The target was a type II toxin-antitoxin system RelE/ParE family toxin from Cupriavidus.

Target sequence: MALRLKLRPAARGDADAAQDWYDDAAPGLGEAFTDELLSVLAFLAEHPSVGSRRYAHLLPDESLRVWSLDRFPFLVFYRVSGAVLDVVRILHERRDIVASLIAH

Starting nanobody, numbered sequentially along the chain: QLQLVESGGGLVQAGGSLRLSCTASGSTTRMGWFRQGPGKEREFVASISKIRGRTYYADSVKGRFTISRDNAKNTLYLQMNSLKSEDTAVYYCAARGAGRGASPSFHWGKGTRVTVSS

Predicted complex (target, then binder):
Amino acid sequence: MALRLKLRPAARGDADAAQDWYDDAAPGLGEAFTDELLSVLAFLAEHPSVGSRRYAHLLPDESLRVWSLDRFPFLVFYRVSGAVLDVVRILHERRDIVASLIAH
Amino acid sequence: QLQLVESGGGLVQAGGSLRLSCTASGSTTRMGWFRQGPGKEREFVASISKIRGRTYYADSVKGRFTISRDNAKNTLYLQMNSLKSEDTAVYYCAARGAGRGASPSFHWGKGTRVTVSS
């Protein structure tokens, strides 16, 4: 049974910024990024336990999980909150992950 | 229409090794292994992506199991080393189909049984 998807405002901003960046880089690339992202989000809603707990210690309740896209070097940070897949951030693999997660 | 056929399960002594295989009948993207032990819910074991080969492992198998794939043969592998009785389960191959409009859900094999005796 799939969880309900919730994108936090920061995660929605992350996704929008990435799409804009890829649109500027090459025709159709932003659409390709968004297509994979949406597919990954739907997948995670069905299989929330697949994500790595590598960054779990960065939240007090240790609920944080991470999953990477395949084509694009982005990580989806999420947690399960009841019947909700709570998408916290969507960050490029090379960013300062700790600084990005603490800033909100 | 995507069909997944697992093989390589069997009875193995604790501390031993076993290699599972799964062949897909069509184009795939993400593939992985799940397992279901007696009286337990199906749980994630490992996954591997198609393009960048990114691997993820459940904490309980990390360091002991290795997932790999041969994209030319449309085949997924799971090398299981240092097996424990807790690894006893039916192991299921899972894969997403490729192409636009493909379902985001996994397709599932029928499973292959692994029994680890102490």
């Amino acid at each position: 049974m799939a969880l309900r998807l919730k994108l936090r405002p920061a995660a929605r901003g992350d996704a929008d910024a990435a799409q804009d960046w890829y649109d500027d880089a090459a025709p159709g690339l932003g659409e390709a990024f968004t297509d994979e992202l949406l597919s990954v989000l739907a997948f995670l809603a069905e299989h929330p336990s697949v994500g790595s707990r590598r960054y779990a210690h960065l939240l007090p309740d240790e609920s944080l999980r991470v999953w990477s896209l395949d084509r694009f070097p982005f990580l989806v940070f999420y947690r399960v909150s009841g019947a909700v897949l709570d998408v916290v951030r969507i960050l490029h693999e090379r960013r300062d992950i700790v600084a990005s997660l603490i800033a909100h | 229409q995507l069909q997944l056929v697992e093989s390589g399960g069997g009875l193995v002594q604790a501390g031993g090794s076993l290699r599972l295989s799964c062949t897909a009948s069509g184009s795939t993207t993400r593939m992985g292994w799940f397992r279901q032990g007696p009286g337990k819910e199906r749980e994630f074991v490992a996954s591997i992506s198609k393009i960048r080969g990114r691997t993820y492992y459940a904490d309980s198998v990390k360091g002991r199991f290795t997932i790999s794939r041969d994209n030319a043969k449309n085949t997924l592998y799971l090398q299981m080393n240092s097996l424990k009785s807790e690894d006893t389960a039916v192991y299921y191959c899972a894969a997403r189909g490729a192409g636009r409009g493909a379902s985001p859900s996994f397709h599932w094999g029928k499973g292959t049984r692994v029994t680890v005796s102490s």

None of these binders was made or tested, and every structure and effect on binding is a prediction.

## Round 1: I51→A

The change I51→A, in the nanobody's CDR2 loop, was predicted to bind much worse than the starting design. The isoleucine had rested against the target's D70 and R71, with its backbone hydrogen-bonded to D70. With alanine, the binder could not be placed reliably on the target. Alanine has the same backbone groups, so the missing side-chain bulk was the likely problem. The starting design remained the running best.

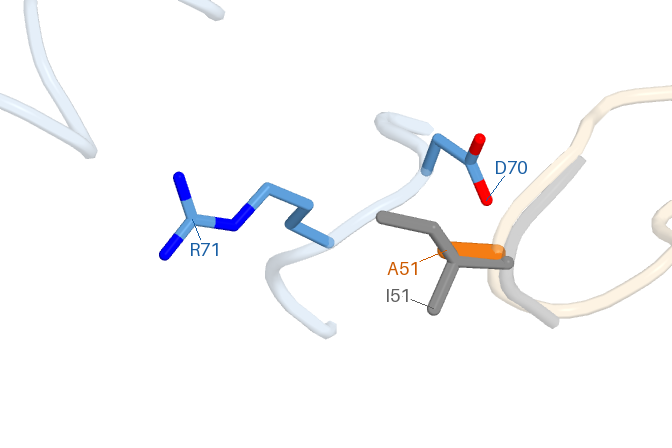
I51→A beside target D70 and R71, with the old side chain in gray, the new one in orange and target residues in blue. Dashes in these pictures mark polar contacts in a single prediction; the text follows the consensus of the predictions, so the two can differ.

## Round 2: Y56→L

Just past CDR2, Y56→L was strongly disfavored by the calculation. The tyrosine had lain against target S52 and W67 and hydrogen-bonded to both the side chain and backbone of target S68. Leucine has neither a ring nor a hydroxyl, which may be why no convincing complex emerged.

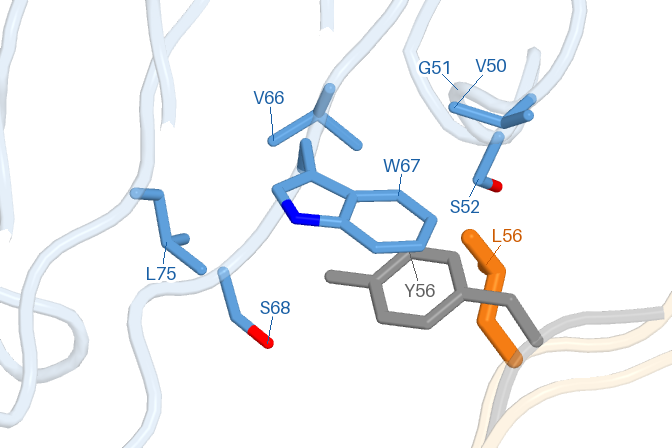
Y56→L, with target S52, W67 and S68 nearby.

## Round 3: Y56→E

Y56→E was predicted to bind about as well as the running best, and was not kept. Glutamate still touched target W67, but it traded the tyrosine's contacts with S52 and S68 for a salt bridge to the target's R54. Elsewhere, binder R30 lost touch with target F43. The new charge pair plausibly offset those losses, something leucine could not have done.

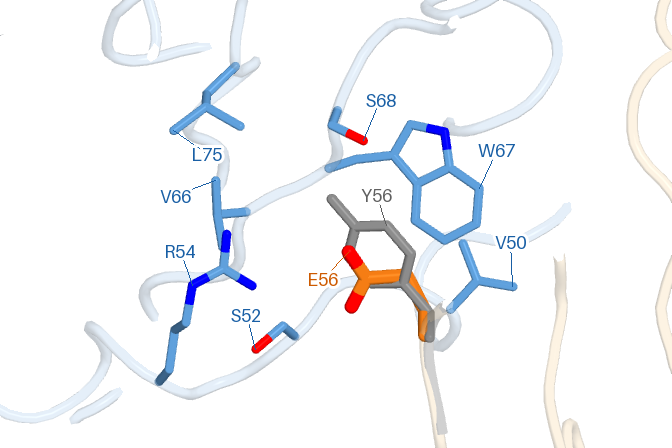
Y56→E among target S52, R54, W67 and S68.

## Round 4: R52→Y and Y56→N

Together, R52→Y and Y56→N were computed to be highly unfavorable. Binder R52, in CDR2, had hydrogen-bonded to the target backbone at L69, D70 and F72, leaned on D70 and P73, and formed a salt bridge with E93. Tyrosine lacks arginine's charge and its spread of hydrogen-bond donors. The variant had no dependable modelled position, however, and losing the ring at binder position 56 may also have mattered.

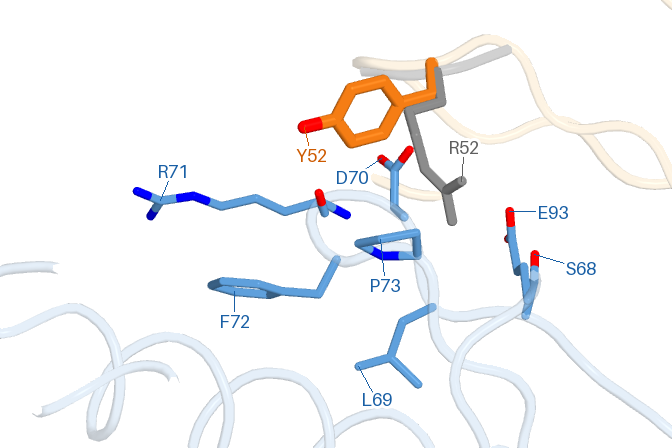
R52→Y laid onto the earlier design's pose, near target S68 through P73 and E93.

## Round 5: Y56→P and R96→Y

Pairing Y56→P with the CDR3 change R96→Y was predicted to diminish binding. Binder R96 had hydrogen-bonded to S39 on a target helix, and the new contacts were too uncertain to read. Proline cannot reproduce tyrosine's bonds to target S68 and tends to disrupt strands, but either change could have been responsible.

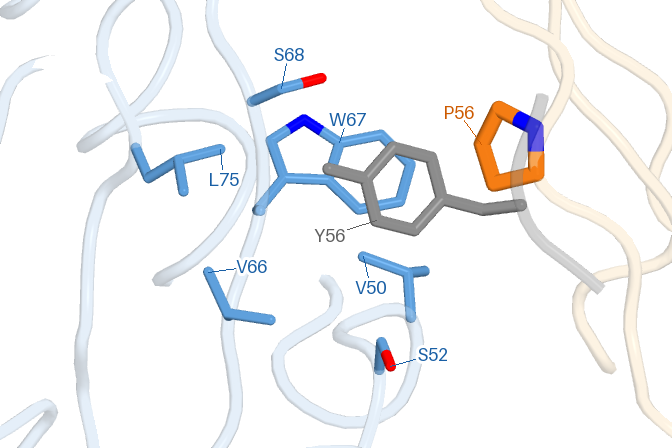
Y56→P facing target S52, W67 and S68.

## Round 6: S49→Y

S49→Y, in CDR2, was inferior by the score. The small serine had sat against target D70 and hydrogen-bonded to it. Tyrosine also carries a hydroxyl, but at the far end of a bulky ring, so it probably fitted this close approach poorly. There was no trustworthy complex in which to check that.

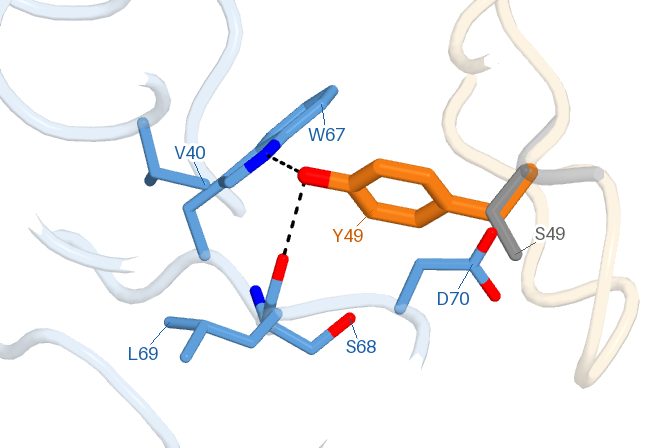
S49→Y next to target W67, S68, L69 and D70.

## Round 7: R52→N and R54→L

The calculation heavily disfavored R52→N with R54→L. Both of these CDR2 arginines had formed salt bridges with target E93, and neither neutral replacement could do so. Asparagine is also much shorter, making it an unlikely substitute for R52 along the target backbone. How the variant would sit was unresolved, as was each change's share of the loss.

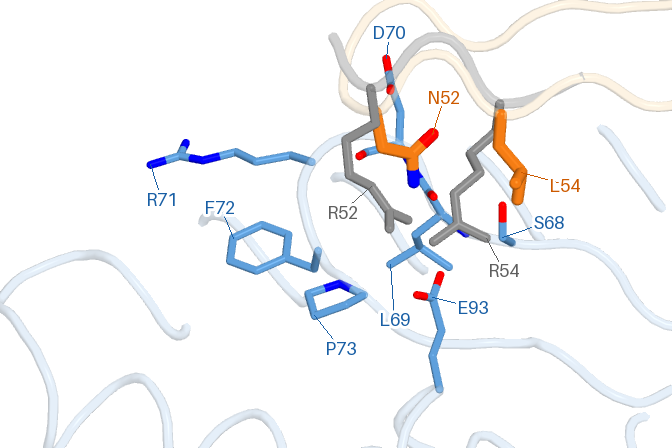
R52→N and R54→L overlaid on the earlier design's pose, with target D70, F72 and E93.

## Round 8: R30→P and Y56→M

A variant carrying R30→P in CDR1 and Y56→M was predicted to bind worse. Binder R30 had rested on the target's aromatic F43 and W67, and binder Y56 had also touched W67. The variant's placement was uncertain. Proline may have distorted CDR1, or methionine may have been a poor stand-in for the hydrogen-bonding tyrosine.

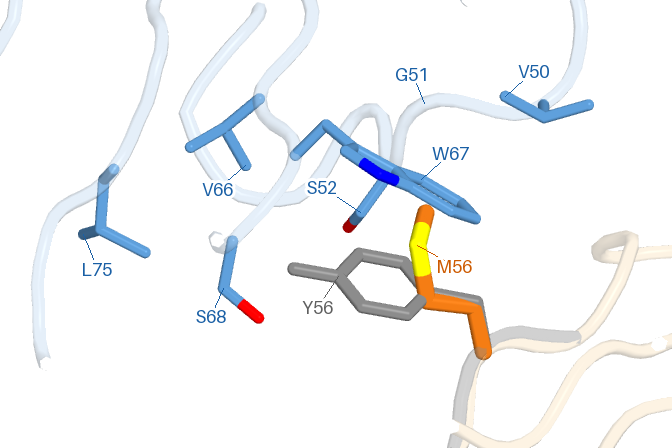
Y56→M placed on the earlier design's pose, beside target S52, W67 and S68.

## Round 9: S49→K and P104→W

S49→K with P104→W was far inferior by the score. The serine had bonded to target D70, while the proline, in CDR3, had touched A42 on a target helix. Lysine might seem a natural partner for an aspartate, yet no clear binding arrangement appeared. Both changes put large side chains where compact ones had met the target, so crowding is a reasonable guess.

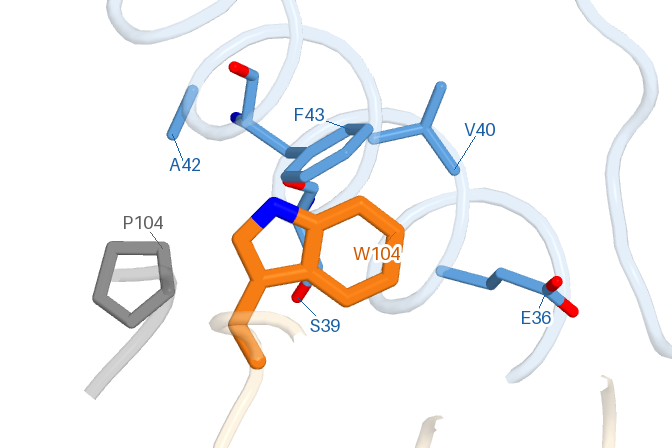
P104→W near target S39, A42 and F43.

## Round 10: Y56→R and R96→Y

The combination of Y56→R and R96→Y was computed to be unfavorable. It replaced the side chains that had hydrogen-bonded to target S68 and S39, and gave no reliable picture of new contacts. An arginine at position 56 might be repelled by the target's R54, which had paired with glutamate in round 3, though that change was never tried alone.

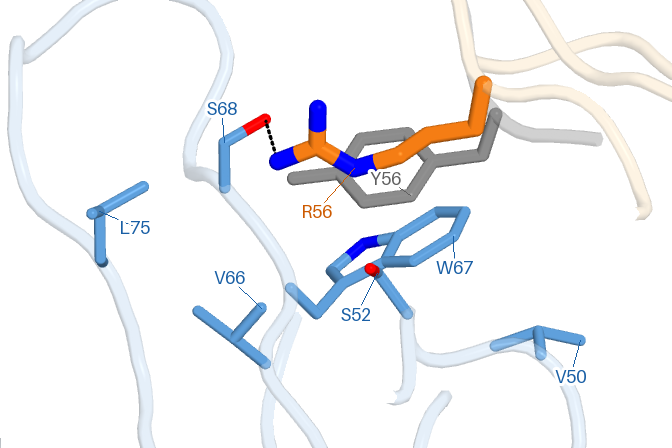
Y56→R alongside target S52, W67 and S68.

## Round 11: R52→G and G97→P

R52→G and G97→P were predicted to diminish binding sharply. Glycine removed the entire side chain that had reached target E93 and the backbone around D70. Binder G97 had made no lasting contact, although proline there could have reshaped CDR3. Without a well-defined complex, the lost arginine was only the likelier suspect, and the starting design was still the running best.

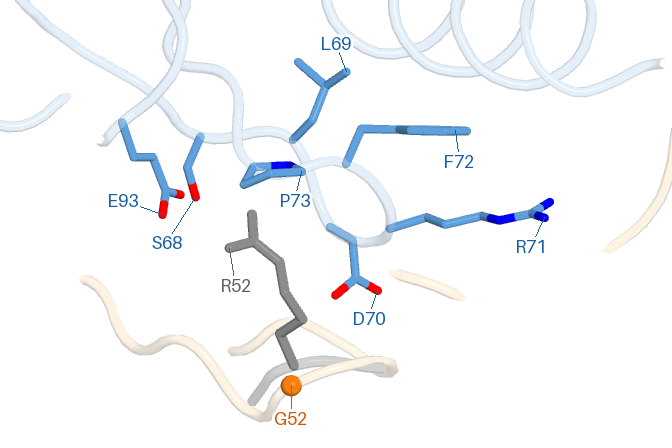
R52→G superimposed on the earlier design's pose, with target L69, D70, F72 and E93.

## Round 12: T29→S and R54→I

T29→S and R54→I were predicted to boost binding greatly, and both entered the running best. Position 29, in CDR1, had no consistent contact before or after. At binder position 54, the salt bridge to target E93 gave way to isoleucine lying against target S68. Binder R52 gained a hydrogen bond to S68, while binder Y56 lost its bond to that side chain but kept the one to the backbone.

Since R52 already paired with E93, a second arginine may have been worth less than a compact nonpolar neighbor. The contacts pointed toward R54→I, but the two changes were not separated.

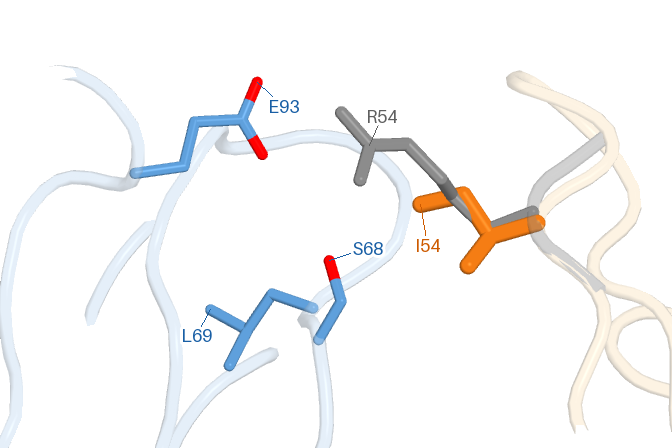
R54→I with target S68, L69 and E93.

## Round 13: R30→S

Made on the new running best, R30→S was favored by the calculation and carried forward. The arginine had touched target F43 and W67, whereas serine made no persistent contact, so the contacts did not explain the gain. One possibility is that holding a long, charged side chain there cost more than it returned.

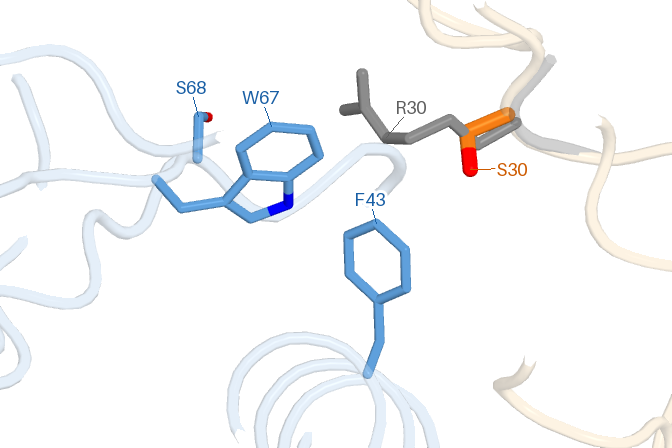
R30→S near target F43, W67 and S68.

## Round 14: Y56→M

On its own, Y56→M was predicted to bind much worse than the running best. Methionine still lay against target S52 and W67 and even reached G51, but the hydrogen bond to the S68 backbone was gone. Together with the leucine and glutamate results, this suggested that filling the space was not enough, and that the position also needed a polar interaction.

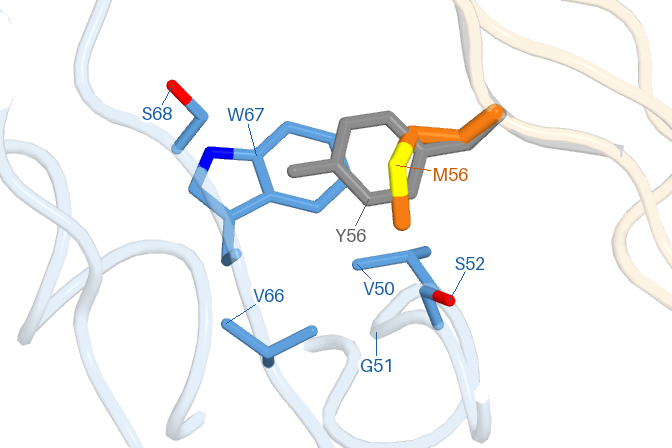
Y56→M among target G51, S52, W67 and S68.

## Round 15: R52→K and Y56→H

R52→K with Y56→H was computed to be very unfavorable. Lysine preserved the positive charge and histidine an aromatic ring, yet the binder could no longer be positioned with confidence. Lysine's single amine probably could not span the hydrogen bonds that arginine had made to target S68, L69, D70 and F72. Histidine may likewise have fallen short of the S68 backbone.

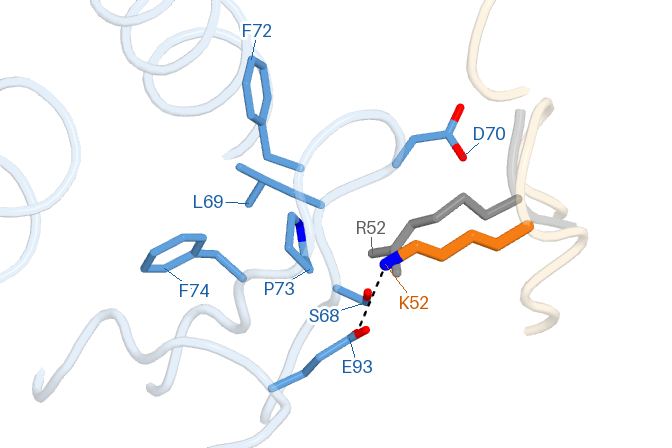
R52→K beside target S68, L69, D70, F72 and E93.

## Round 16: R52→K and I54→L

Combining R52→K with I54→L gave a design far inferior by the score. Both old side chains had contacted target S68, and the new contacts could not be established. Leucine's different branching may have contributed. Still, this second large loss with lysine, now with binder Y56 intact, suggested that charge alone was insufficient at position 52.

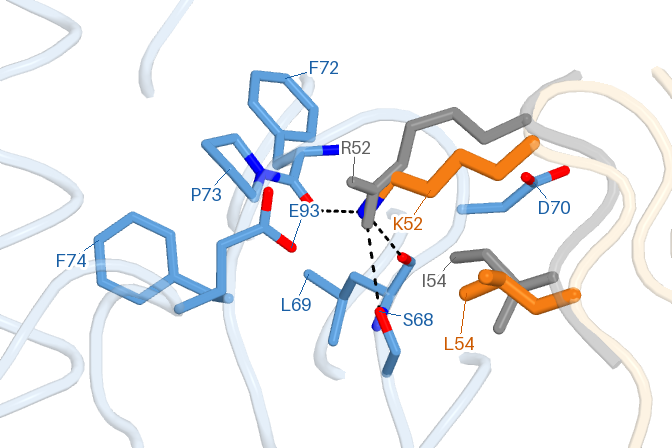
R52→K and I54→L near target S68, D70, F72 and E93.

## Round 17: I51→K and R52→F

The calculation strongly disfavored I51→K with R52→F. The original pair had gripped the target loop around D70, and the variant yielded no credible arrangement. Lysine would bring a positive charge close to target R71, while phenylalanine's side chain offers neither hydrogen bonds nor a salt bridge to E93. Either could account for the result.

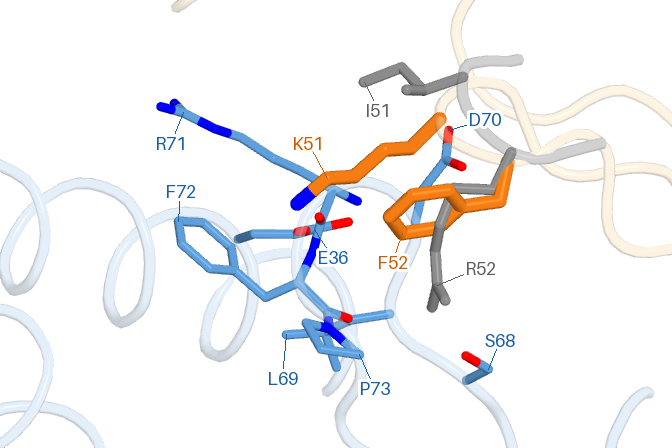
I51→K and R52→F laid onto the earlier design's pose, with target D70, R71, F72 and P73.

## Round 18: S47→L and I51→L

S47→L with I51→L was predicted to bind better, and the variant became the running best. Binder S47, just before CDR2, had only grazed target W67, whereas leucine settled against both V50 and W67. L51 retained isoleucine's contacts with target D70 and R71, including the backbone hydrogen bond. Elsewhere, binder R52 lost contact with target P73, and binder W108 with target H47. Better coverage of the hydrophobic patch seemed the likeliest benefit, although neither change was tried alone.

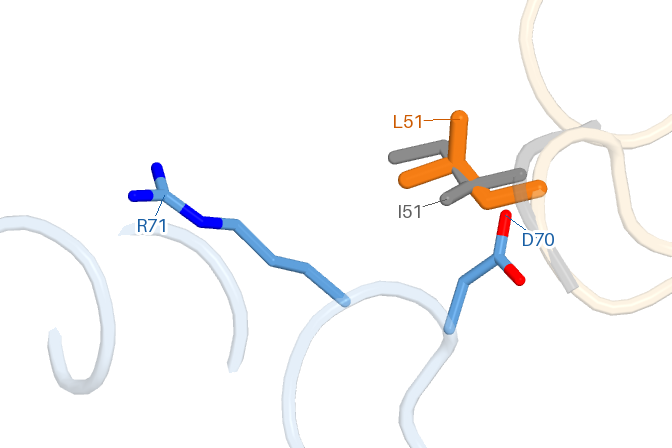
I51→L next to target D70 and R71.

## Round 19: L47→S and L51→S

L47→S and L51→S were predicted to diminish binding greatly, and were not kept. Position 47 went back to merely brushing target W67. S51 retained the backbone hydrogen bond to target D70 and added one from its side chain, but no longer nestled against D70 and R71. The extra bond apparently could not repay the loss of nonpolar contact across the two positions.

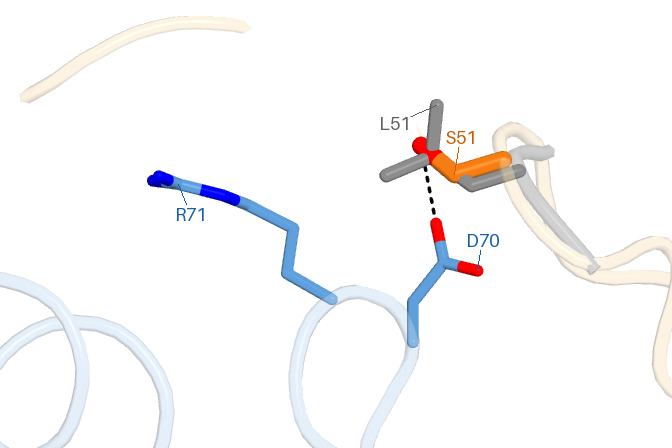
L51→S next to target D70 and R71.

## The final design and what the target wants

The best design overall came from round 18. It carried T29→S, R30→S, S47→L, I51→L and R54→I, and was predicted to bind far better than the start.

Final sequence: QLQLVESGGGLVQAGGSLRLSCTASGSTSSMGWFRQGPGKEREFVALISKLRGITYYADSVKGRFTISRDNAKNTLYLQMNSLKSEDTAVYYCAARGAGRGASPSFHWGKGTRVTVSS

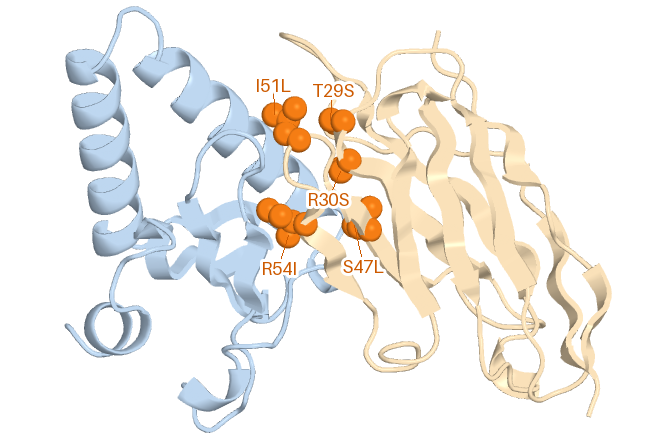
The final complex, with the target in pale blue, the binder in pale orange and side chains that differ from the start as orange spheres.

The predictions favor a binder whose CDR2 holds the target loop around D70. That means a small hydrogen-bonding serine at binder position 49, backbone bonds from positions 50 to 52, and a substantial aliphatic side chain, leucine or isoleucine, at 51. At 52 they favor arginine, which can engage the target's backbone and E93 at once. Every variant lacking it fared far worse, though each also carried another change.

Around target V50, W67 and S68, the favored designs had leucine at binder position 47, isoleucine at 54 and tyrosine at 56, where only glutamate was computed to be a comparable substitute. Serine was preferred to arginine at 30. In the final model, binder F44 also covered target V50, and binder D59 paired with target R53.

CDR3 completed the modelled interface on the target's helical face. Binder R100 formed salt bridges with target E31 and D35, binder R96 and S105 hydrogen-bonded to target S39 and E46 respectively, and binder R96, P104 and F106 gathered around target F43. This region was explored only through paired changes, so its preferences are less certain.

The predictions argue against adding bulk at binder position 49, shrinking 51, replacing R52 even with lysine, or putting a purely nonpolar side chain at 56.